Nanobody substitutions against a bacterial DUF721 domain-containing protein

The starting design was a nanobody that sat with its CDR2 and CDR3 loops against a largely helical face of a bacterial DUF721 domain-containing protein. All structures and binding changes here were computed, not measured.

Target sequence: MGIRFFKPEKGPEKIGDILSKLFVAKGWGRKQERLKLEKSWAEAAGEEYAEHTRVLVLKKGVLEVSVDSSALLQELTQYQKRPILTRLRKLLPASVLTDLRFKYGKAK

Starting nanobody: EVQLVESGGGLVQAGGSLGLSCSASGLTFSGTTTGWYRQAPGKQREFVARIFRVGHTEYADTVKGRFTISRDNAKNTVYLQMNSLKPEDTAVYYCSSRDTDMNVYWGQGTLVTVSS

This is the structural model for those sequences.
């Protein structure tokens, strides 16, 4: 009987239930904001690029987008970034977009 | 003023080949994404082929392997080589180009008829 463990006492988990409900509500809000972001991306990029891209994440004003073709990744980075960012800032003014970052990856 | 003019349309037997050309004035194809679209009578206009500014190409599944889009920047011309033609390829073919400001330009079209 020489082993003692530090076991934190389990309190009532009413806090866990509240946090779960908050996470579900935040999940719905984030889903709606993601849908708006995806629609705004498609509108700003145009159909020919939207078919080959997927919005990944928006963090600290930088929108990250995956591109399923290395040739289109190069074209987006080199020629389309600034015009698309200009249109996105008009569509999503509250997001305070500062940059686009493109990565090679799945479009779906 | 931007003008796109298609040429090369005509009547061709099934299994045959035909080359279309699109010439431009007022814009430079090396700076745009350019494509071919087609519209059969009573149907919606559909995508056929596209060439991006960097030269990447893509095709509708119905024409892949049979059609080839290309661009000659010196002549400011985009081409569509159509091989192994089928009666289902019968349509008016349109050249269209989109610049980085999202302006879209269309030609007047050229008729391709493929007889069986």
């Amino acid at each position: 009987m020489g082993i003692r463990f530090f076991k934190p006492e389990k309190g009532p988990e009413k806090i866990g239930d509240i946090l779960s409900k908050l996470f579900v509500a935040k999940g719905w809000g984030r889903k709606q904001e993601r849908l708006k972001l995806e629609k705004s991306w498609a509108e700003a990029a145009g159909e020919e690029y939207a078919e080959h891209t997927r919005v990944l994440v928006l963090k600290k004003g930088v929108l990250e987008v995956s591109v399923d073709s290395s040739a289109l990744l190069q074209e987006l980075t080199q020629y389309q970034k600034r015009p698309i960012l200009t249109r996105l800032r008009k569509l999503l003014p509250a997001s305070v977009l500062t940059d686009l970052r493109f990565k090679y990856g799945k479009a779906k | 003023e931007v003008q796109l003019v298609e040429s090369g349309g005509g009547l061709v037997q099934a299994g045959g080949s035909l080359g279309l050309s699109c010439s431009a004035s007022g814009l430079t194809f090396s700076g745009t994404t350019t494509g071919w679209y087609r519209q059969a009578p009573g149907k919606q206009r559909e995508f056929v082929a596209r060439i991006f500014r960097v030269g990447h190409t893509e095709y509708a599944d119905t024409v892949k392997g049979r059609f080839t889009i290309s661009r000659d920047n010196a002549k400011n011309t985009v081409y569509l080589q159509m091989n192994s033609l089928k009666p289902e390829d019968t349509a008016v073919y349109y050249c269209s180009s989109r610049d980085t400001d999202m302006n879209v330009y269309w030609g007047q079209g050229t008729l391709v008829t493929v007889s069986s």

Numbering runs sequentially along each chain. In the binder's CDR2, Phe52 lay among target Glu48, Tyr49, Leu72 and Glu75, and the backbones of Arg53 and Val54 hydrogen-bonded to that same Glu75. In CDR3, Arg98 formed a salt bridge with target Glu48, while Thr100 and Met102 met target Arg87. Each round altered the best design so far, called the reference.

1. F52K/T100F replaced the binder's Phe52 and also Thr100, whose backbone hydrogen-bonded to target Arg87. With this pair, predicted binding came out far weaker than for the starting design. No reliable pose emerged. Losing the ring's packing was a plausible cause, but the two substitutions were not separated.

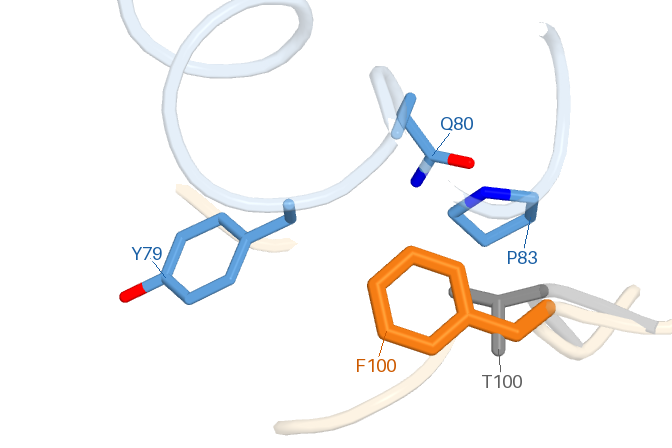
T100F is overlaid on the starting pose, with the old side chain gray, the new one orange, and target Tyr79, Gln80 and Pro83 blue. In every panel, a dashed line is a polar contact in that particular model; the text counts only contacts that most of the models share.

2. H56F/R98A changed His56, which rested on target Ala71 and Leu72, and Arg98, the partner of target Glu48. With both in place, the binder was expected to bind much worse. It could not be placed with confidence, though the missing salt bridge may have contributed.

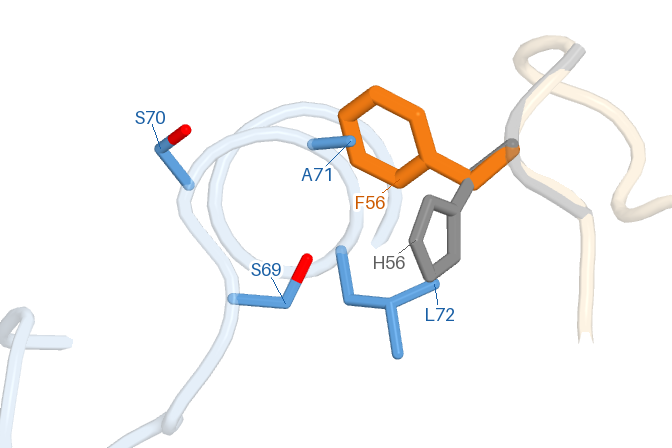
H56F is overlaid on the starting pose beside target Ser69, Ser70, Ala71 and Leu72.

3. R53I replaced an arginine that leaned on target Tyr79 and bonded through its backbone to target Glu75. When it was made, modelled binding went up sharply. Ile53 kept both contacts and added packing against Glu75, suggesting that a compact, branched hydrophobe fitted better than a long, flexible cation. This variant became the reference.

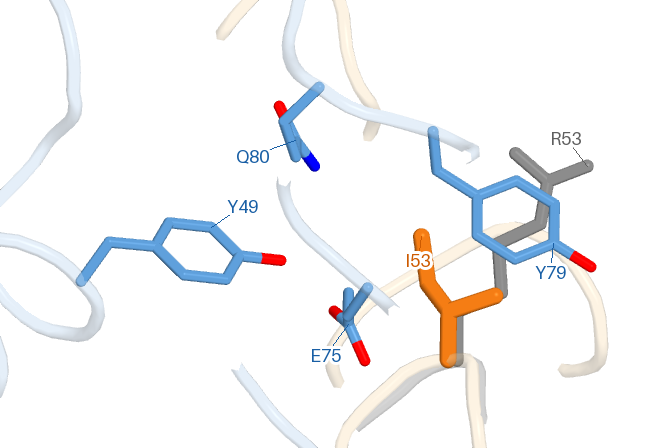
R53I is shown with target Tyr49, Glu75, Tyr79 and Gln80.

4. H56Y/E58D altered His56, on target Ala71 and Leu72, and Glu58, which hydrogen-bonded to target His52 close to the like charge of target Glu51. Against the reference, the variant was predicted to bind tighter. Tyr56 extended its packing to target His52 and Ser69, Asp58 kept the old contacts, and binder Arg50 gained a salt bridge to Glu51. Binder Thr33 lost a hydrogen bond to target Tyr49, but the broader packing and new ion pair probably outweighed such losses. Both substitutions were carried forward.

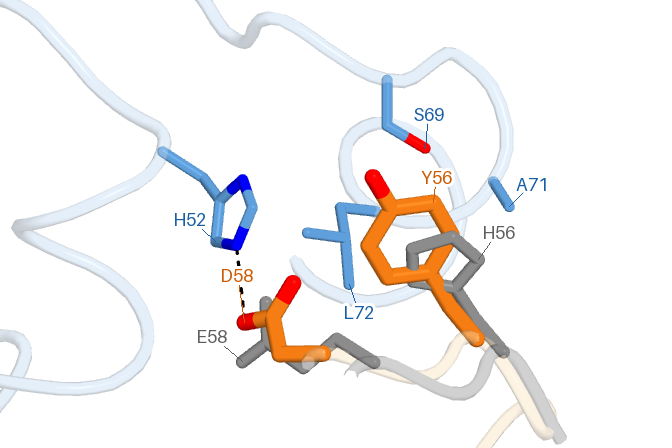
H56Y/E58D is shown with target His52, Ser69, Ala71 and Leu72.

5. F52H exchanged the ring lying among target Glu48, Tyr49, His52, Leu72 and Glu75. On evaluation, it hurt computed binding badly. The binder's new histidine no longer reached target His52 or Glu75. A smaller, more polar ring seemingly filled this site less well.

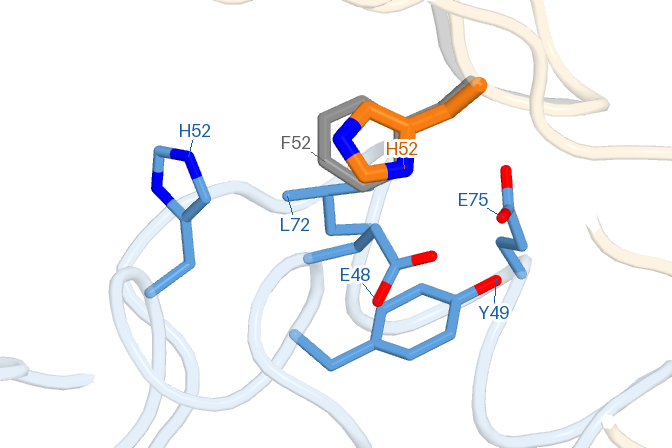
F52H is shown with target Glu48, Tyr49, His52, Leu72 and Glu75.

6. T100N changed the CDR3 threonine whose backbone bonded to target Arg87. Per the model, binding moved neither clearly up nor down. Asn100 kept that bond and added one to target Gln80, which perhaps only repaid the cost of displacing water. The reference kept Thr100.

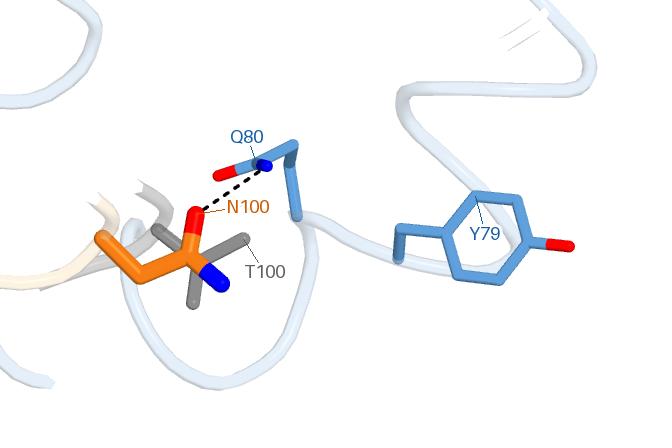
T100N is shown with target Tyr79 and Gln80.

7. Y56H/T100I replaced Tyr56, spread over target His52, Ser69, Ala71 and Leu72, and Thr100, bonded to target Arg87. Predicted binding came out weaker than for the reference. His56 hydrogen-bonded to Ser69 but packed only against Leu72, while Ile100 picked up target Gln80 and Pro83. Reduced coverage at position 56 was a likely cause, though not an isolated one.

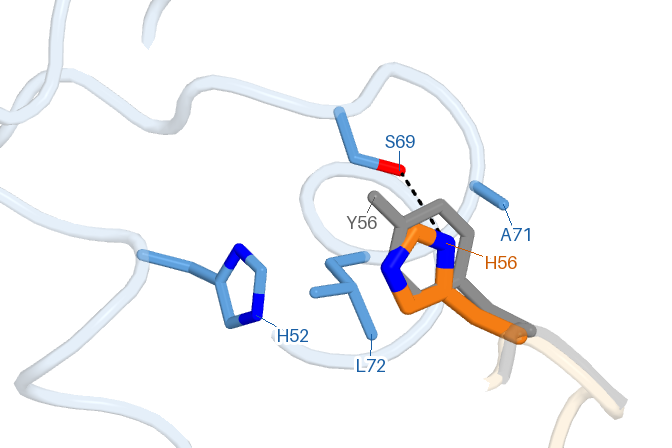
Y56H is shown with target His52, Ser69, Ala71 and Leu72.

8. I53L/M102P changed Ile53, against target Glu75 and Tyr79, and Met102, against target Ala45, Gly46 and Arg87. With these in place, the binder was expected to bind worse. Leu53 made the same contacts as isoleucine, whereas Pro102 retained only Arg87, and binder Arg98 came close to that like charge. Proline may have reshaped CDR3, although a cost from leucine could not be excluded.

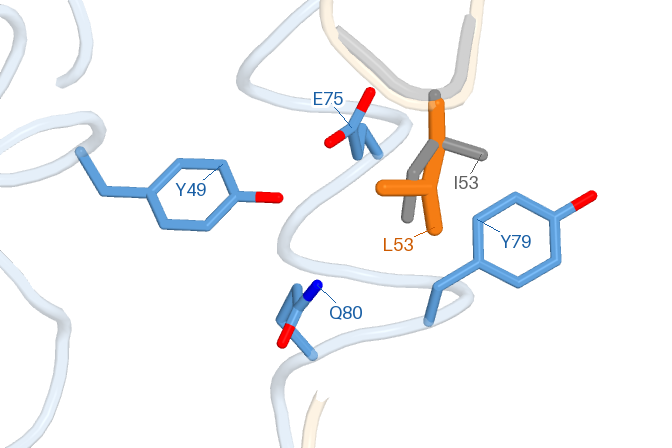
I53L is shown with target Tyr49, Glu75, Tyr79 and Gln80.

9. V104D replaced a CDR3 valine that had no lasting contact with the target. Once it was made, modelled binding went up. Asp104 made no lasting contact either, but binder Arg98 traded packing on target Glu48 for an added salt bridge to target Glu47, and binder Thr33 regained its bond to target Tyr49. The effect was presumably indirect, perhaps through loop positioning. The substitution joined the reference.

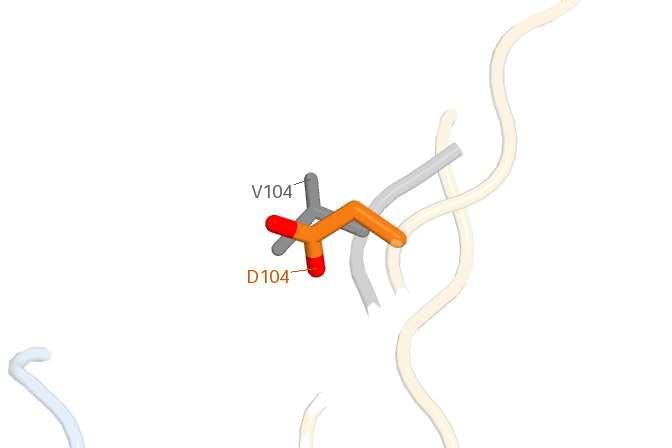
V104D is shown with no target residue near enough to draw.

10. V54H/Y56W enlarged Val54, which touched target Ala71 and Glu75, and Tyr56, on target His52, Ser69, Ala71 and Leu72. Against the reference, the variant was predicted to bind far more weakly. Trp56 touched the same residues as tyrosine, and His54 added contacts with target Gln74, Gln78 and Tyr79. Binder Asp58 lost its packing on target His52, but the contacts did not explain so large a drop.

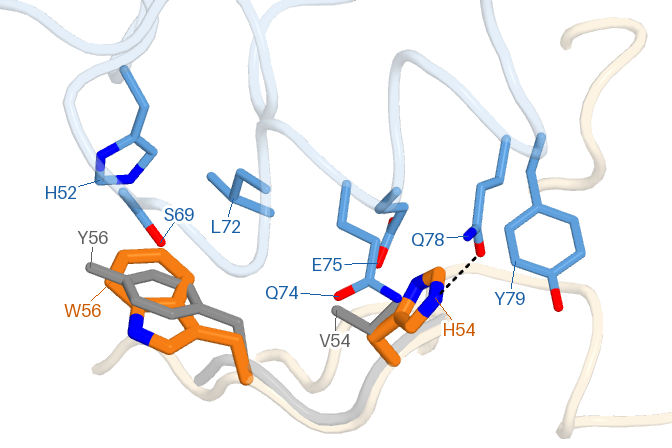
V54H/Y56W is shown with target His52, Ser69, Leu72, Gln74, Glu75, Gln78 and Tyr79.

11. R98N removed the arginine bridging target Glu47 and Glu48. When evaluated, it hurt computed binding greatly. Asn98 managed only a hydrogen bond to Glu48, so this acidic pair appeared to need a long, positively charged partner.

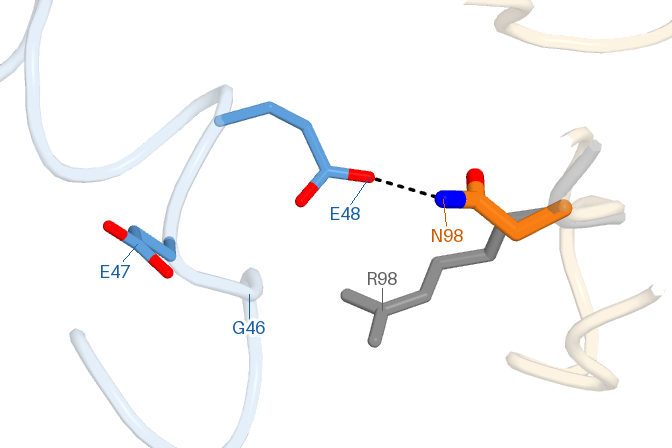
R98N is shown with target Gly46, Glu47 and Glu48.

12. V54H alone changed the valine beside target Ala71 and Glu75. Per the model, binding moved steeply downward, and no dependable pose was found. Histidine here could therefore account for much of the loss in round 10, possibly because its bulk and polarity disturbed the CDR2 tip.

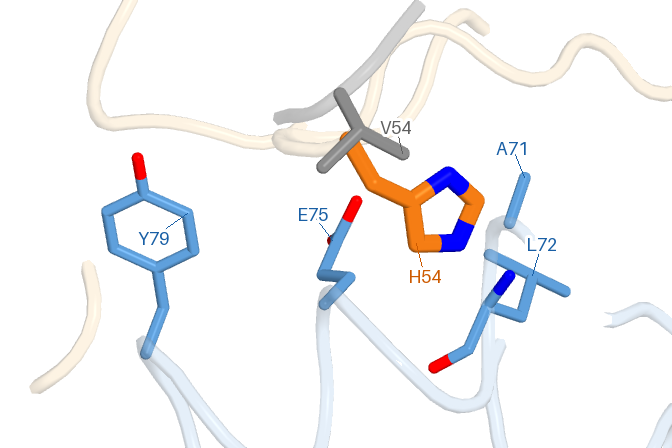
V54H is overlaid on the reference pose beside target Ala71, Leu72, Glu75 and Tyr79.

13. Y56W alone replaced the tyrosine covering target His52, Ser69, Ala71 and Leu72. With tryptophan, predicted binding came out weaker than for the reference. The larger ring reached no new partners and may simply have fitted the same patch less comfortably.

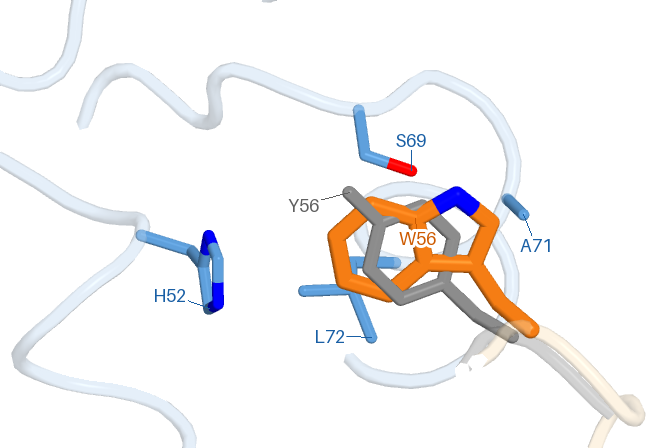
Y56W is shown with target His52, Ser69, Ala71 and Leu72.

14. R50K/T100H changed Arg50, which lay on target Glu48 and paired with target Glu51, and Thr100, which met target Gln80 and Arg87. With both present, the binder was expected to bind worse. Lys50 lost the salt bridge, and His100 shifted its packing to target Tyr79 and Pro83. Lysine's shorter reach may have mattered, but neither substitution was tested alone.

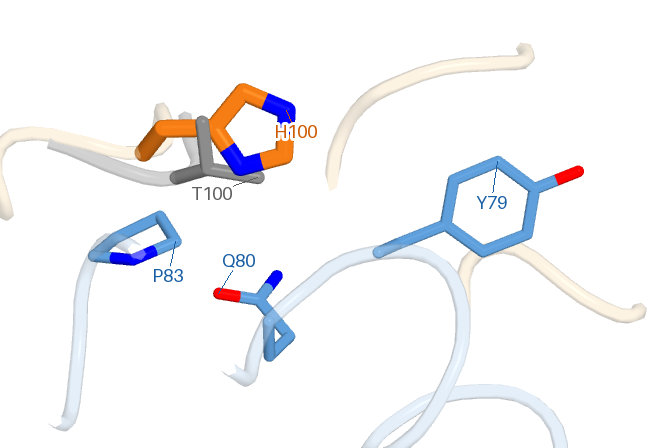
T100H is shown with target Tyr79, Gln80 and Pro83.

15. F52S put a small polar residue in place of the ring contacting target Glu48, Tyr49, Leu72 and Glu75. When it was made, modelled binding went down sharply, leaving no trustworthy pose. Together with the lysine and histidine variants, this pointed to a need for a large nonpolar side chain.

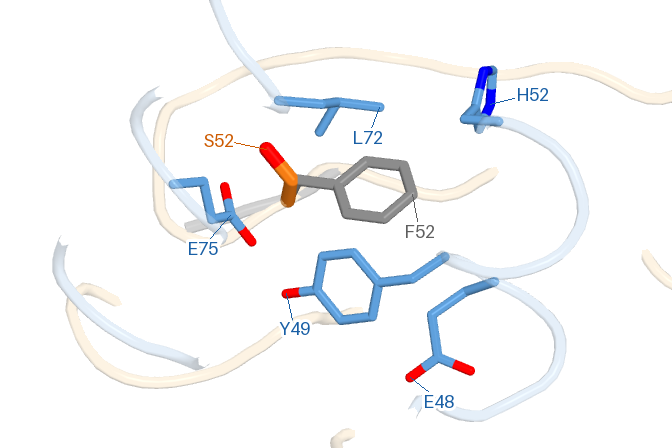
F52S is overlaid on the reference pose among target Glu48, Tyr49, His52, Leu72 and Glu75.

16. M102E replaced the methionine resting on target Gly46 and Arg87. Compared with the reference, the variant was predicted to bind much more weakly. Glu102 formed a salt bridge with Arg87 but lost Gly46. Repulsion from nearby target Glu43, or the cost of burying a charge, may have outweighed the ion pair.

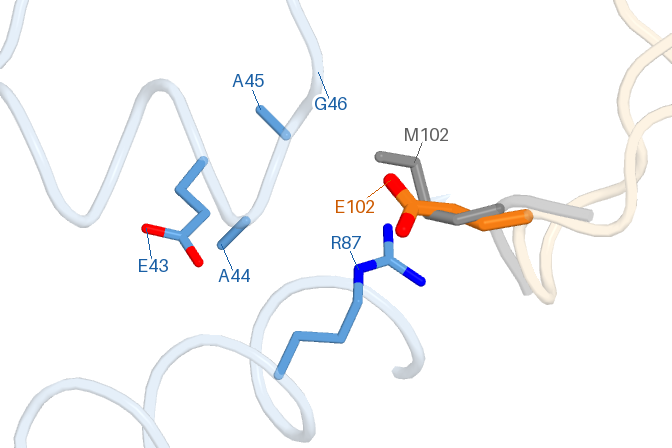
M102E is shown with target Glu43, Ala44, Ala45, Gly46 and Arg87.

17. D58T changed the aspartate that hydrogen-bonded to target His52 near target Glu51. On evaluation, it neither helped nor hurt computed binding appreciably. Thr58 only grazed His52, so relief of charge repulsion perhaps balanced the lost bond. The reference kept Asp58.

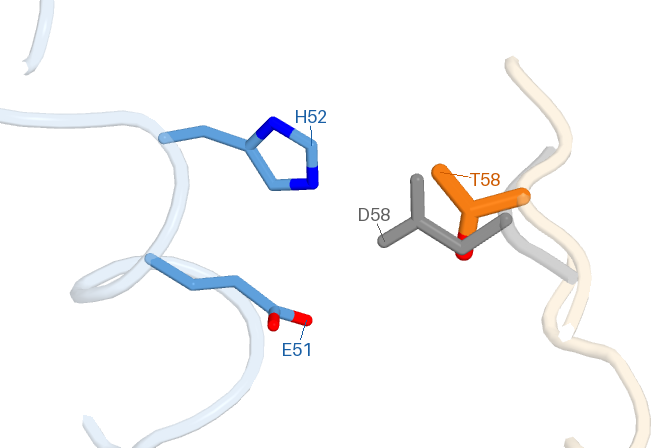
D58T is shown with target Glu51 and His52.

The best design was the round 9 variant, carrying R53I/H56Y/E58D/V104D. It had a confidently modelled interface and was predicted to bind far better than the start.

Final nanobody: EVQLVESGGGLVQAGGSLGLSCSASGLTFSGTTTGWYRQAPGKQREFVARIFIVGYTDYADTVKGRFTISRDNAKNTVYLQMNSLKPEDTAVYYCSSRDTDMNDYWGQGTLVTVSS

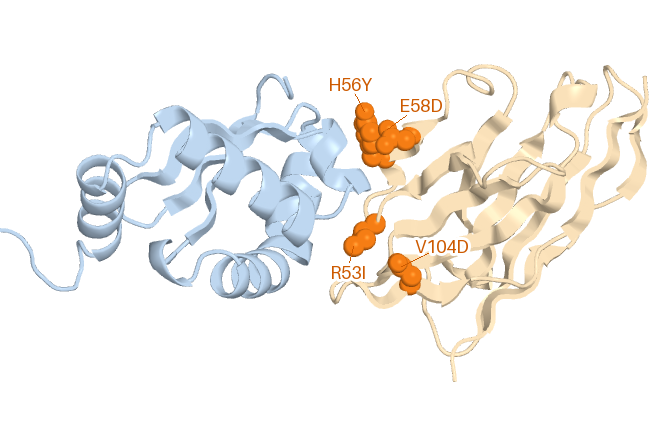
The whole final complex is shown with the target pale blue, the binder pale orange, and the side chains changed by R53I/H56Y/E58D/V104D as orange spheres.

Against this target, the predictions favored a close-fitting, largely hydrophobic CDR2 flanked by arginines. On the binder, that meant Phe52 at the center, compact branched residues at 53 and 54 against target Glu75, and tyrosine at 56 over target Ala71 and Leu72. Binder Arg50 and Arg98 answered target Glu51, Glu47 and Glu48, neutral Met102 lay against target Arg87, and Asp104 seemed to help indirectly. Binder positions 58 and 100 each tolerated another small polar residue. The predictions argued against polar replacements at 52, histidine at 54, tryptophan at 56, loss of the charge at 98 and glutamate at 102, even where the new side chain formed a hydrogen bond or salt bridge of its own.